Designing an antibody against a DUF7264 domain

How does an antibody get hold of a surface made largely of strands and small side chains? This site, on a DUF7264 domain-containing protein from Nocardioides kribbensis, mixes serines and threonines with hydrophobic patches, exposed backbone and a few aspartates. Any polar group that a binder covers gives up its water and needs something in return.

The binder is an antibody Fv, with its heavy and light chains each numbered sequentially. Every structure and binding outcome here comes from computation, not from experiment.

The target sequence: MTTLKLGVDPGDMELILTDGADFRADIIKEEGGVDTNWPAGTSLTLSITGDAATYAWPAVIAGATASWSVDKADTALIAARSKVRLIYVNGTTDRVLFSGVVSRRG

The starting antibody: VH: QVQLQQPGTELVKPGASVKLSCKASGYTFLNYYMHWVKQRPGQGLEWIGHIFPAIDITNYNEKFKRMATLTVDKSSSTAYMQLSSLTSEDSAVYYCARTLGPQNRALGYWGQGTSVTVSS VL: EIQMTQTTSSLSASLGDRVTISCRASQDIKNYLNWYQQKPDGTVKLLIYYASKLQSGVPSRFSGSGSGTDYSLTISNLEQEDIATYFCQQSLSWLQTFGGGTKLEIK

Folding the sequences together gives this model.
């Protein structure tokens, strides 16, 4: 066995978008079962790569909560199986927290 | 206090390029789209494009795609627009504007604008 | 591309008047309609967003209404400081577009 893995894999995710509906979601940051604020200066963004463009859907951050409320006009632009990443940026530090695909319903 | 600082004037020759700056302060620069808007003398407002600074996502009005390039410097919280191959039609005031919220596309905060004059 | 039309390009009114500025979209923009004031010195401010919501610091004599394709900005009790050009703008699409503007003068 000679496989060397360097780095940290992102978690797996699925972004579920329903035809004709807004997308709404919250993420709460916890450490040891306790809500813990996102660091000051945090950008937390859903990056969605489509055929012709990449879209950034930034969260509104309040304390430990990061929230999305994305109108159905924007969700309608996103094709099924589009790549999605949840990207954390603070200062010059970038991390892909989760990576996956878009699934459409309905 | 959200502030967007732009230089007041730029004088350039036809065929040249110019790089316009927009220095942001008073908010988390990375988490808001920055937009750029053109206004020719006596005319209305035209949307040029926007950039999301955290991950450098850009989208452009097709009319400006061949001559405008949007960039940011994250460390100085400064957005830039480079305009290339300028003609007299590009003489205008150029505004930067930040969205009202991360997910609200209304242009809540505006710079004072940079007046670009292209003359021979 | 969603086109925005302000058919009135200029408008004259007296102090204390109530004026209404109209804006029409080429398709349903679902209340993603914003209003901006541009003073003669070039300063631009957001007045109204999401068709009817008043931006912080904007006097309550400004109001927005409408839905679908037809929207209006109303200024009640017109004051000298309201001399400006007013632009509507749709923000439903990432490709944002503005109306041509309505210049308001006090006679």
């Amino acid at each position: 066995m000679t496989t060397l893995k360097l780095g940290v894999d992102p978690g797996d995710m699925e972004l579920i978008l329903t035809d004709g509906a807004d997308f709404r979601a919250d993420i709460i940051k916890e450490e040891g079962g306790v809500d813990t604020n996102w660091p000051a200066g945090t950008s937390l963004t859903l990056s969605i790569t489509g055929d012709a463009a990449t879209y950034a859907w930034p969260a509104v951050i309040a304390g430990a909560t990061a929230s999305w409320s994305v109108d159905k006009a924007d969700t309608a632009l996103i094709a099924a199986r589009s790549k999605v990443r949840l990207i954390y940026v603070n200062g010059t530090t970038d991390r892909v927290l989760f990576s996956g695909v878009v699934s459409r319903r309905g | 206090q959200v502030q967007l600082q732009q230089p007041g004037t730029e004088l350039v020759k036809p065929g040249a390029s110019v790089k316009l700056s927009c220095k942001a302060s008073g908010y988390t620069f990375l988490n808001y789209y920055m937009h750029w808007v053109k206004q020719r003398p006596g005319q209305g407002l035209e949307w040029i494009g926007h950039i999301f600074p955290a991950i450098d996502i850009t989208n452009y009005n097709e009319k400006f795609k061949r001559m405008a390039t949007l960039t940011v410097d994250k460390s100085s919280s400064t957005a830039y627009m480079q305009l290339s191959s300028l003609t007299s039609e590009d003489s205008a005031v150029y505004y930067c504007a930040r969205t009202l919220g991360p997910q609200n596309r209304a242009l809540g905060y505006w710079g004072q604008g940079t007046s670009v004059t292209v003359s021979s | 591309e969603i086109q925005m039309t302000q058919t009135t390009s200029s408008l004259s009114a007296s102090l204390g008047d109530r004026v209404t500025i109209s804006c029409r979209a080429s398709q349903d923009i679902k209340n993603y309609l914003n209003w901006y004031q541009q003073k003669p010195d070039g300063t631009v401010k957001l007045l109204i967003y999401y068709a009817s919501k008043l931006q912080s610091g904007v006097p309550s004599r400004f109001s927005g209404s409408g839905s679908g394709t037809d929207y209006s900005l109303t200024i009640s009790n017109l004051e000298q400081e309201d001399i400006a050009t007013y632009f509507c703008q749709q923000s439903l699409s990432w490709l944002q577009t503005f109306g041509g503007g309505t210049k308001l003068e006090i006679k």

Each candidate is made from the best design so far, called the reference, and compared with it.

The first candidate changes heavy Gln103 to Ile. This glutamine, in CDR-H3, hydrogen bonds to the backbone of target Pro58, Ser67 and Ser69 and packs against Pro58 and Trp68. What the mutation produces is much weaker predicted binding. The isoleucine rests on target Val70 instead. A hydrocarbon side chain cannot replace the amide's hydrogen bonds, which probably accounts for the loss.

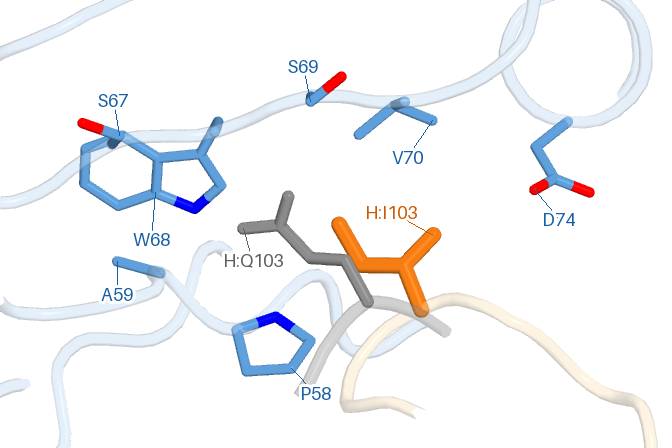
Heavy Gln103 to Ile near target Pro58, Ser67, Ser69 and Val70, with the old side chain in gray, the new in orange and target residues in blue. Dashes in these pictures mark polar contacts in a single prediction; the text counts only contacts that most of the models share.

The next candidate pairs heavy Tyr33 to Leu with light Leu92 to Ile. The tyrosine bonds to the backbone of target Ala56 and packs on Pro58, while the leucine lies against target Ala73. The modeled interface after these mutations is plausibly far less stable. No reliable pose emerges. Losing the tyrosine's hydrogen bond is a reasonable suspect, but the two changes cannot be separated.

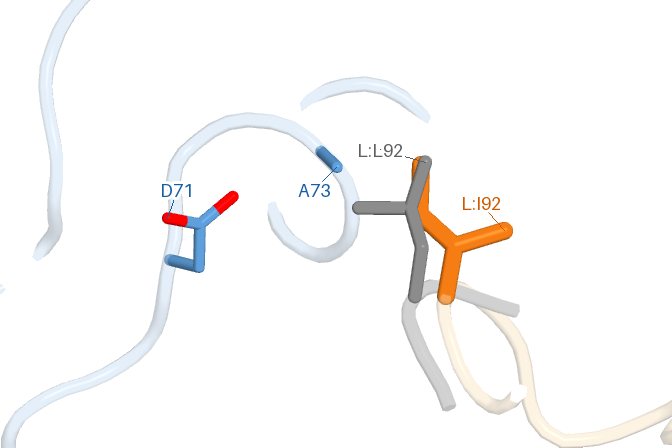
Light Leu92 to Ile, with target Asp71 and Ala73.

Back at the glutamine that bonds to the target backbone, what is modeled is heavy Gln103 to Pro, and it appears to impair binding severely. Proline packs on target Val70 and Asp71, and several CDR-H1 and CDR-H2 contacts rearrange. It has no hydrogen bond donor and restricts the loop's conformation, either of which could be costly.

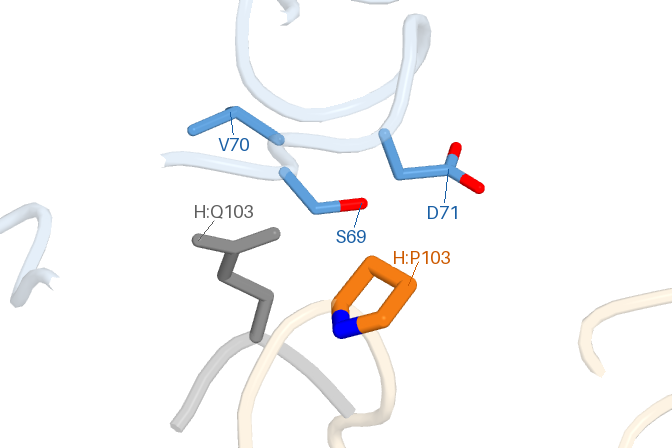
Heavy Gln103 to Pro near target Ser69, Val70 and Asp71, with the old binder laid onto the new pose.

Heavy Gln103 to Arg puts a longer, charged donor where the amide meets target Pro58, Ser67 and Ser69. With the reference as the baseline, it sharply lowers predicted affinity. Arginine bonds to target Ser67 and packs on Val60, Trp68 and Ser69, but the backbone bonds to Pro58 and Ser69 are gone. Donating hydrogen bonds seems insufficient without the right reach and geometry.

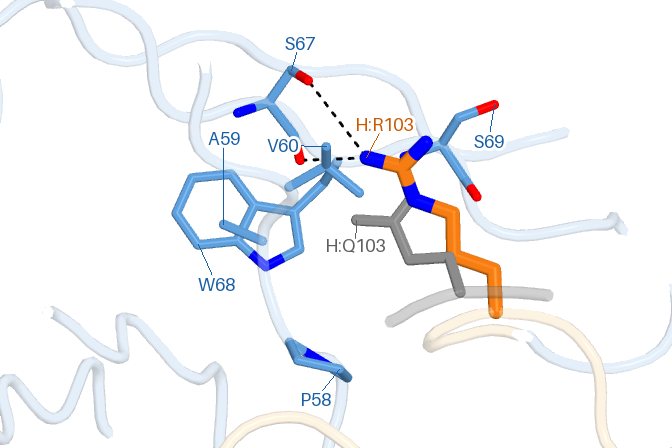
Heavy Gln103 to Arg, with target Pro58, Val60, Ser67, Trp68 and Ser69.

In CDR-H1, heavy Leu30 only grazes target Gly41, Ser43 and the stretch from Val89 to Gly91. Introduce heavy Leu30 to Asn and what you get is no real shift in predicted binding. Asparagine likewise just brushes Ser43, Val89 and Gly91, so presumably little is gained or lost. The reference remains the starting design.

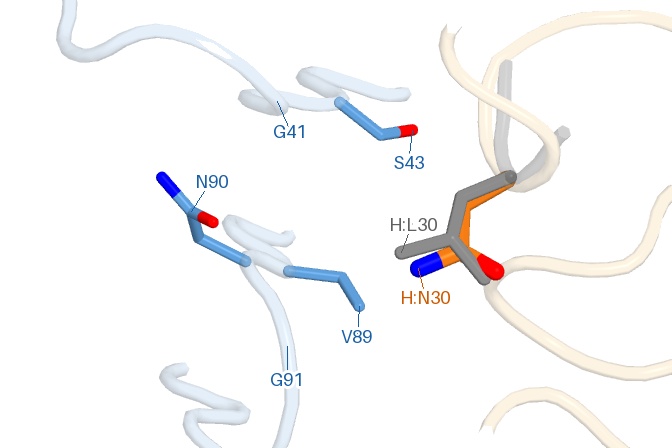
Heavy Leu30 to Asn, with target Gly41, Ser43, Val89 and Gly91.

Next door comes heavy Asn31 to His. The asparagine packs on target Ser43 and hydrogen bonds to it and to the backbone of Ala59. What this mutation produces is tighter predicted binding. Histidine bonds to the backbone of target Gly41 and packs along Gly41, Thr42 and Ser43. CDR-H2 also gains contacts, including a bond from heavy Asn59 to the backbone of target Thr54, while light Tyr32 loses its bond to target Asp71. The flat, polar ring may suit this loop by offering both a packing surface and a hydrogen bond. This candidate becomes the reference.

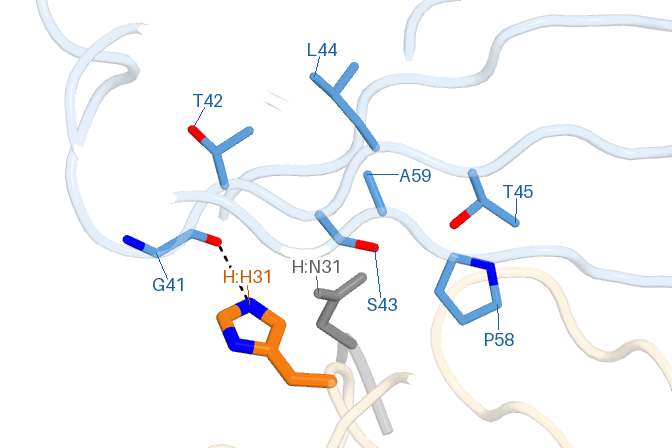
Heavy Asn31 to His, with target Gly41, Thr42, Ser43 and Ala59.

The following candidate combines heavy Leu30 to His with light Tyr32 to Asn. In the reference, the leucine just brushes target Val89 and the tyrosine is barely within reach of target Asp71. The computed interface after both mutations is plausibly more stable. Heavy His30 bonds to the backbone of target Gly41 and packs on Val89, while light Asn32 makes no consistent contact. The histidine offers the more visible explanation, but credit belongs to the pair, and both are carried forward.

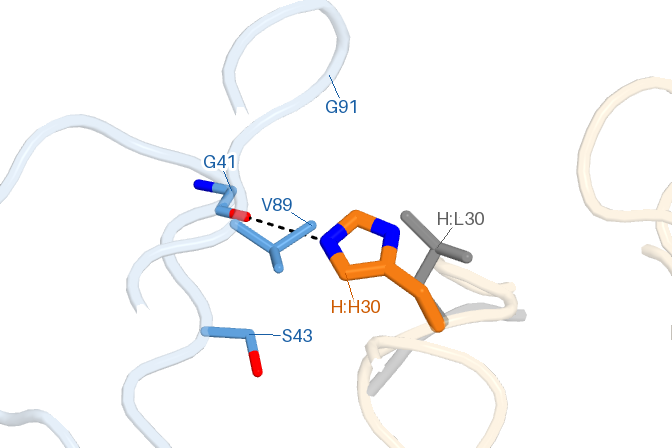
Heavy Leu30 to His, with target Gly41, Ser43 and Val89.

Heavy Tyr33 still bonds to the backbone of target Ala56 and packs on Pro58. What is modeled here is heavy Tyr33 to Glu, and it appears to impair binding greatly. Glutamate finds no lasting contact, and heavy His31 and Phe52 each lose some packing. A carboxylate can neither cover a proline as a ring does nor donate a hydrogen bond, and both shortcomings probably matter.

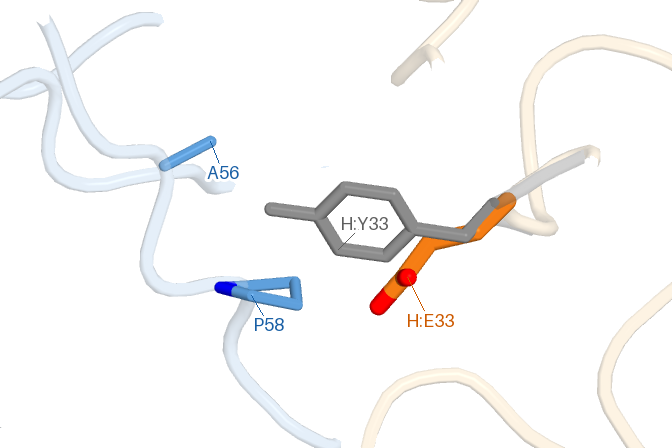
Heavy Tyr33 to Glu, with target Ala56 and Pro58.

In the current reference, heavy Gln103 bonds to the backbone of target Pro58 and Ser67 and packs on Val60. Against that baseline, heavy Gln103 to Val lowers predicted affinity by a wide margin. Valine keeps the Val60 contact but makes no hydrogen bonds, which suggests that packing is the lesser part of the glutamine's job.

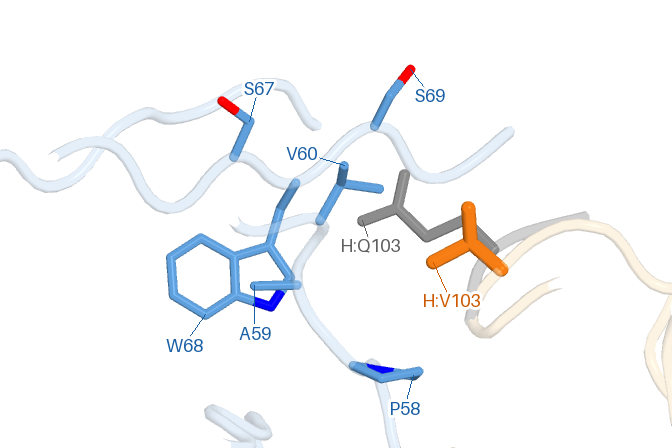
Heavy Gln103 to Val, with target Pro58, Val60 and Ser67.

Heavy Ala54, in CDR-H2, sits against target Val89. Introduce heavy Ala54 to Val and the model gives a steep decline in binding. Valine touches the same residue and no other contact changes, so the contacts do not explain the result. There may simply be too little room for a branched side chain.

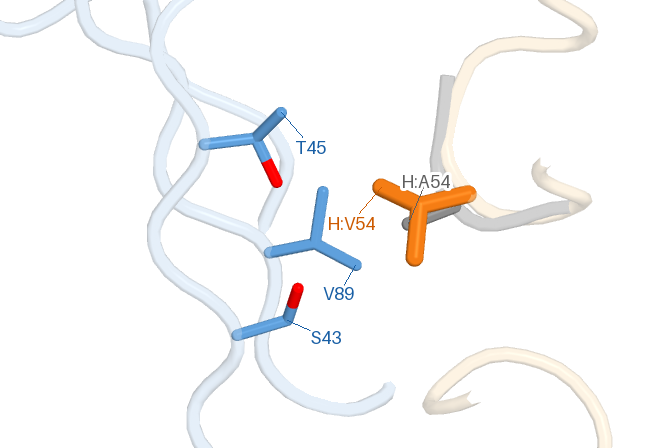
Heavy Ala54 to Val, with target Ser43, Thr45 and Val89.

Heavy Gln103 to Pro comes up again, now with both histidines present, replacing the amide that bonds to target Pro58 and Ser67. What it produces is far weaker predicted binding. Proline only skims target Val60. The changes made elsewhere do not appear to compensate for the missing backbone bonds.

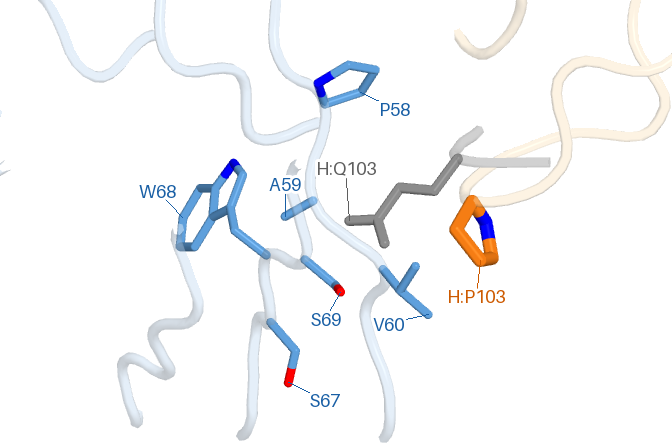
Heavy Gln103 to Pro, with target Pro58, Val60 and Ser67.

Light Leu92 to Lys places a positive charge in CDR-L3, where the leucine packs on target Asp71 and Ala73. The predicted interface is plausibly less stable. Lysine keeps that packing and forms a salt bridge with Asp71. However, light Lys30 loses its own salt bridges to target Asp22 and Asp71 and ends up near the like charge of target Lys72. The new lysine seems to compete for an aspartate that already has a partner.

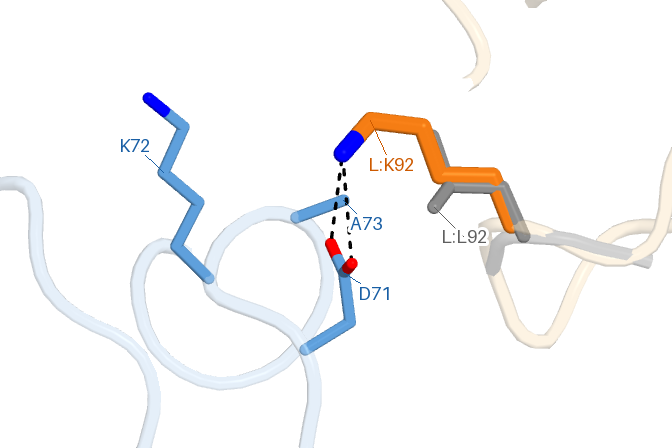
Light Leu92 to Lys, with target Asp71, Lys72 and Ala73.

Another candidate joins heavy His31 to Asn with heavy Gln103 to His. His31 lies along target Gly41 to Ser43, bonding to the backbone of Gly41 and Thr42, and Gln103 bonds to that of Pro58 and Ser67. Modeled together, the mutations appear to impair binding severely. The complex has no dependable pose to inspect. Disturbing two separate holds on the target backbone may be too much, though the share of each is unknown.

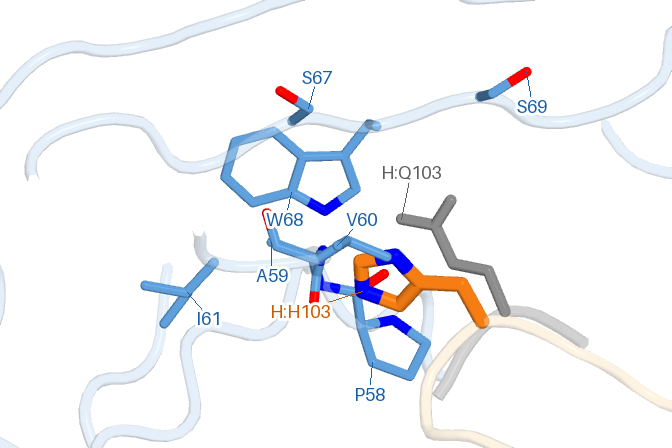
Heavy Gln103 to His near target Pro58, Val60 and Ser67, with the variant laid onto the earlier design's pose.

Heavy His30 to Leu and heavy His31 to Asn together restore the original CDR-H1, removing the rings that bond to the target's Gly41 loop and pack on Val89 and Ser43. Relative to the reference, this greatly lowers predicted affinity. Leu30 still touches Val89, and Asn31 recovers its bonds to target Ser43 and Ala59, but heavy Asn59 loses its hold on target Thr54 and Tyr55. Light Asn32 is still present, so it cannot sustain the gains without the histidines, which may also help seat CDR-H2.

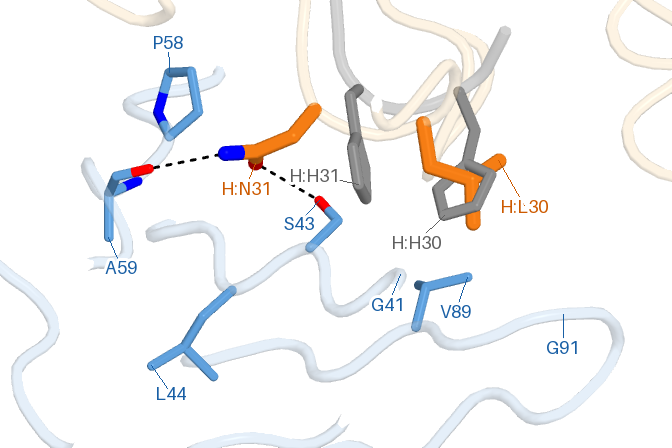
Heavy His30 to Leu and His31 to Asn, with target Gly41, Ser43, Ala59 and Val89.

Heavy Tyr33 to Arg arrives with light Lys30 to Thr. The tyrosine engages target Ala56 and Pro58, and the lysine forms salt bridges with target Asp22 and Asp71. Introduce both and what you get is a large predicted decline in binding. The model settles on no trustworthy pose. Losing either the aromatic ring or the charge pairing could be responsible.

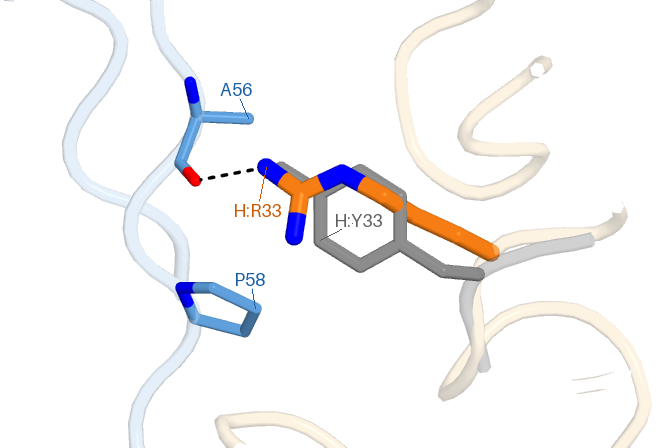
Heavy Tyr33 to Arg, with target Ala56 and Pro58.

The next pairing is heavy Gln103 to Val with light Trp94 to Ile. The glutamine holds the backbone of target Pro58 and Ser67, while the tryptophan packs on target Tyr55 and Leu77 and bonds to Asp74 through its own backbone. What these mutations produce is much weaker modeled binding. Val103 has no stable contact, and Ile94 keeps only Tyr55. Since the valine alone already brings a large predicted loss, the cost of replacing the tryptophan remains uncertain.

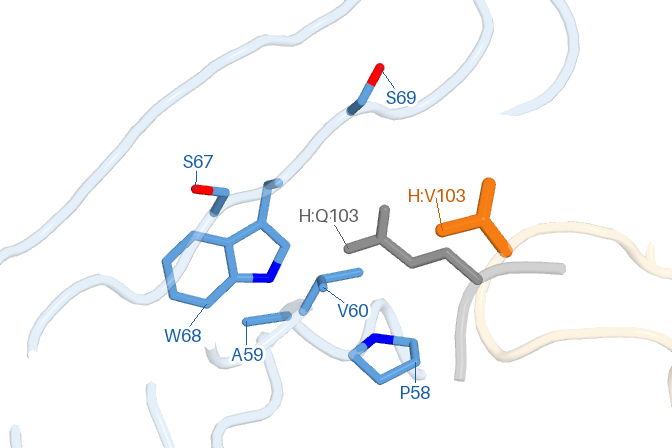
Heavy Gln103 to Val, with target Pro58, Val60 and Ser67.

Heavy Ile57 to Val trims one carbon from a CDR-H2 side chain lying across target Thr54, Tyr55 and Ala56. The computed interface after this mutation is plausibly more stable. Valine keeps all of those contacts, and nearby heavy Ile55 now also reaches target Ser47. The smaller residue may let the loop settle closer to the strands. This candidate becomes the reference.

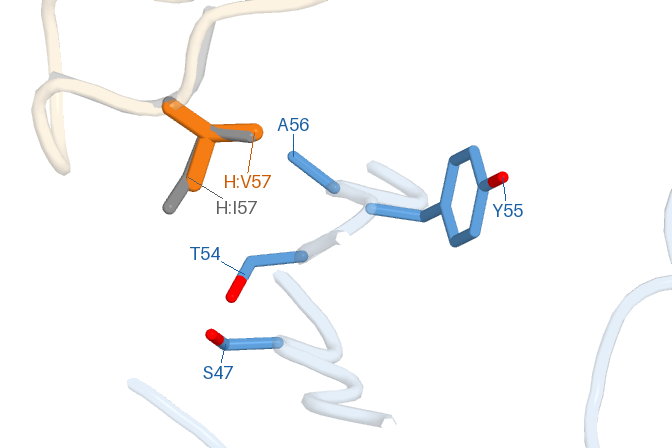
Heavy Ile57 to Val, with target Ser47, Thr54, Tyr55 and Ala56.

That design is the best overall, carrying heavy His30, His31 and Val57 and light Asn32. It is predicted to bind far better than the start, with a confidently modeled interface.

The final antibody: VH: QVQLQQPGTELVKPGASVKLSCKASGYTFHHYYMHWVKQRPGQGLEWIGHIFPAIDVTNYNEKFKRMATLTVDKSSSTAYMQLSSLTSEDSAVYYCARTLGPQNRALGYWGQGTSVTVSS VL: EIQMTQTTSSLSASLGDRVTISCRASQDIKNNLNWYQQKPDGTVKLLIYYASKLQSGVPSRFSGSGSGTDYSLTISNLEQEDIATYFCQQSLSWLQTFGGGTKLEIK

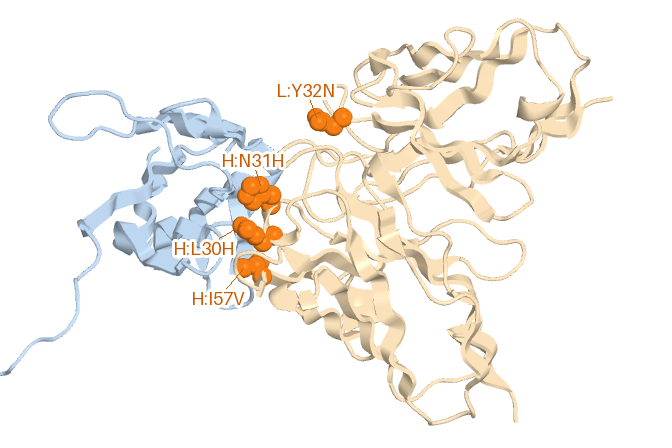
The final complex, with the target in pale blue, the antibody in pale orange and side chains that differ from the start as orange spheres.

For this target, the predictions favor side chains that hydrogen bond to its backbone while packing closely. Heavy 103 wants glutamine, reaching target Pro58 and Ser67, and heavy 33 wants tyrosine, over target Ala56 and Pro58. Histidine at heavy 31 suits the target's Gly41 loop, and the best design pairs it with another at heavy 30, against target Val89.

Along the strands, the models prefer a compact hydrophobic CDR-H2, with alanine at heavy 54 and valine at heavy 57 alongside the untested Phe52 and Ile55. On the acidic side, the favored design has light Lys30 pairing with target Asp22 and Asp71, heavy Arg105 pairing with target Asp74, and light Leu92 and Trp94 supplying packing. The predictions argue against hydrophobic residues, proline or arginine at heavy 103, glutamate at heavy 33, added bulk at heavy 54, and a second lysine competing for target Asp71.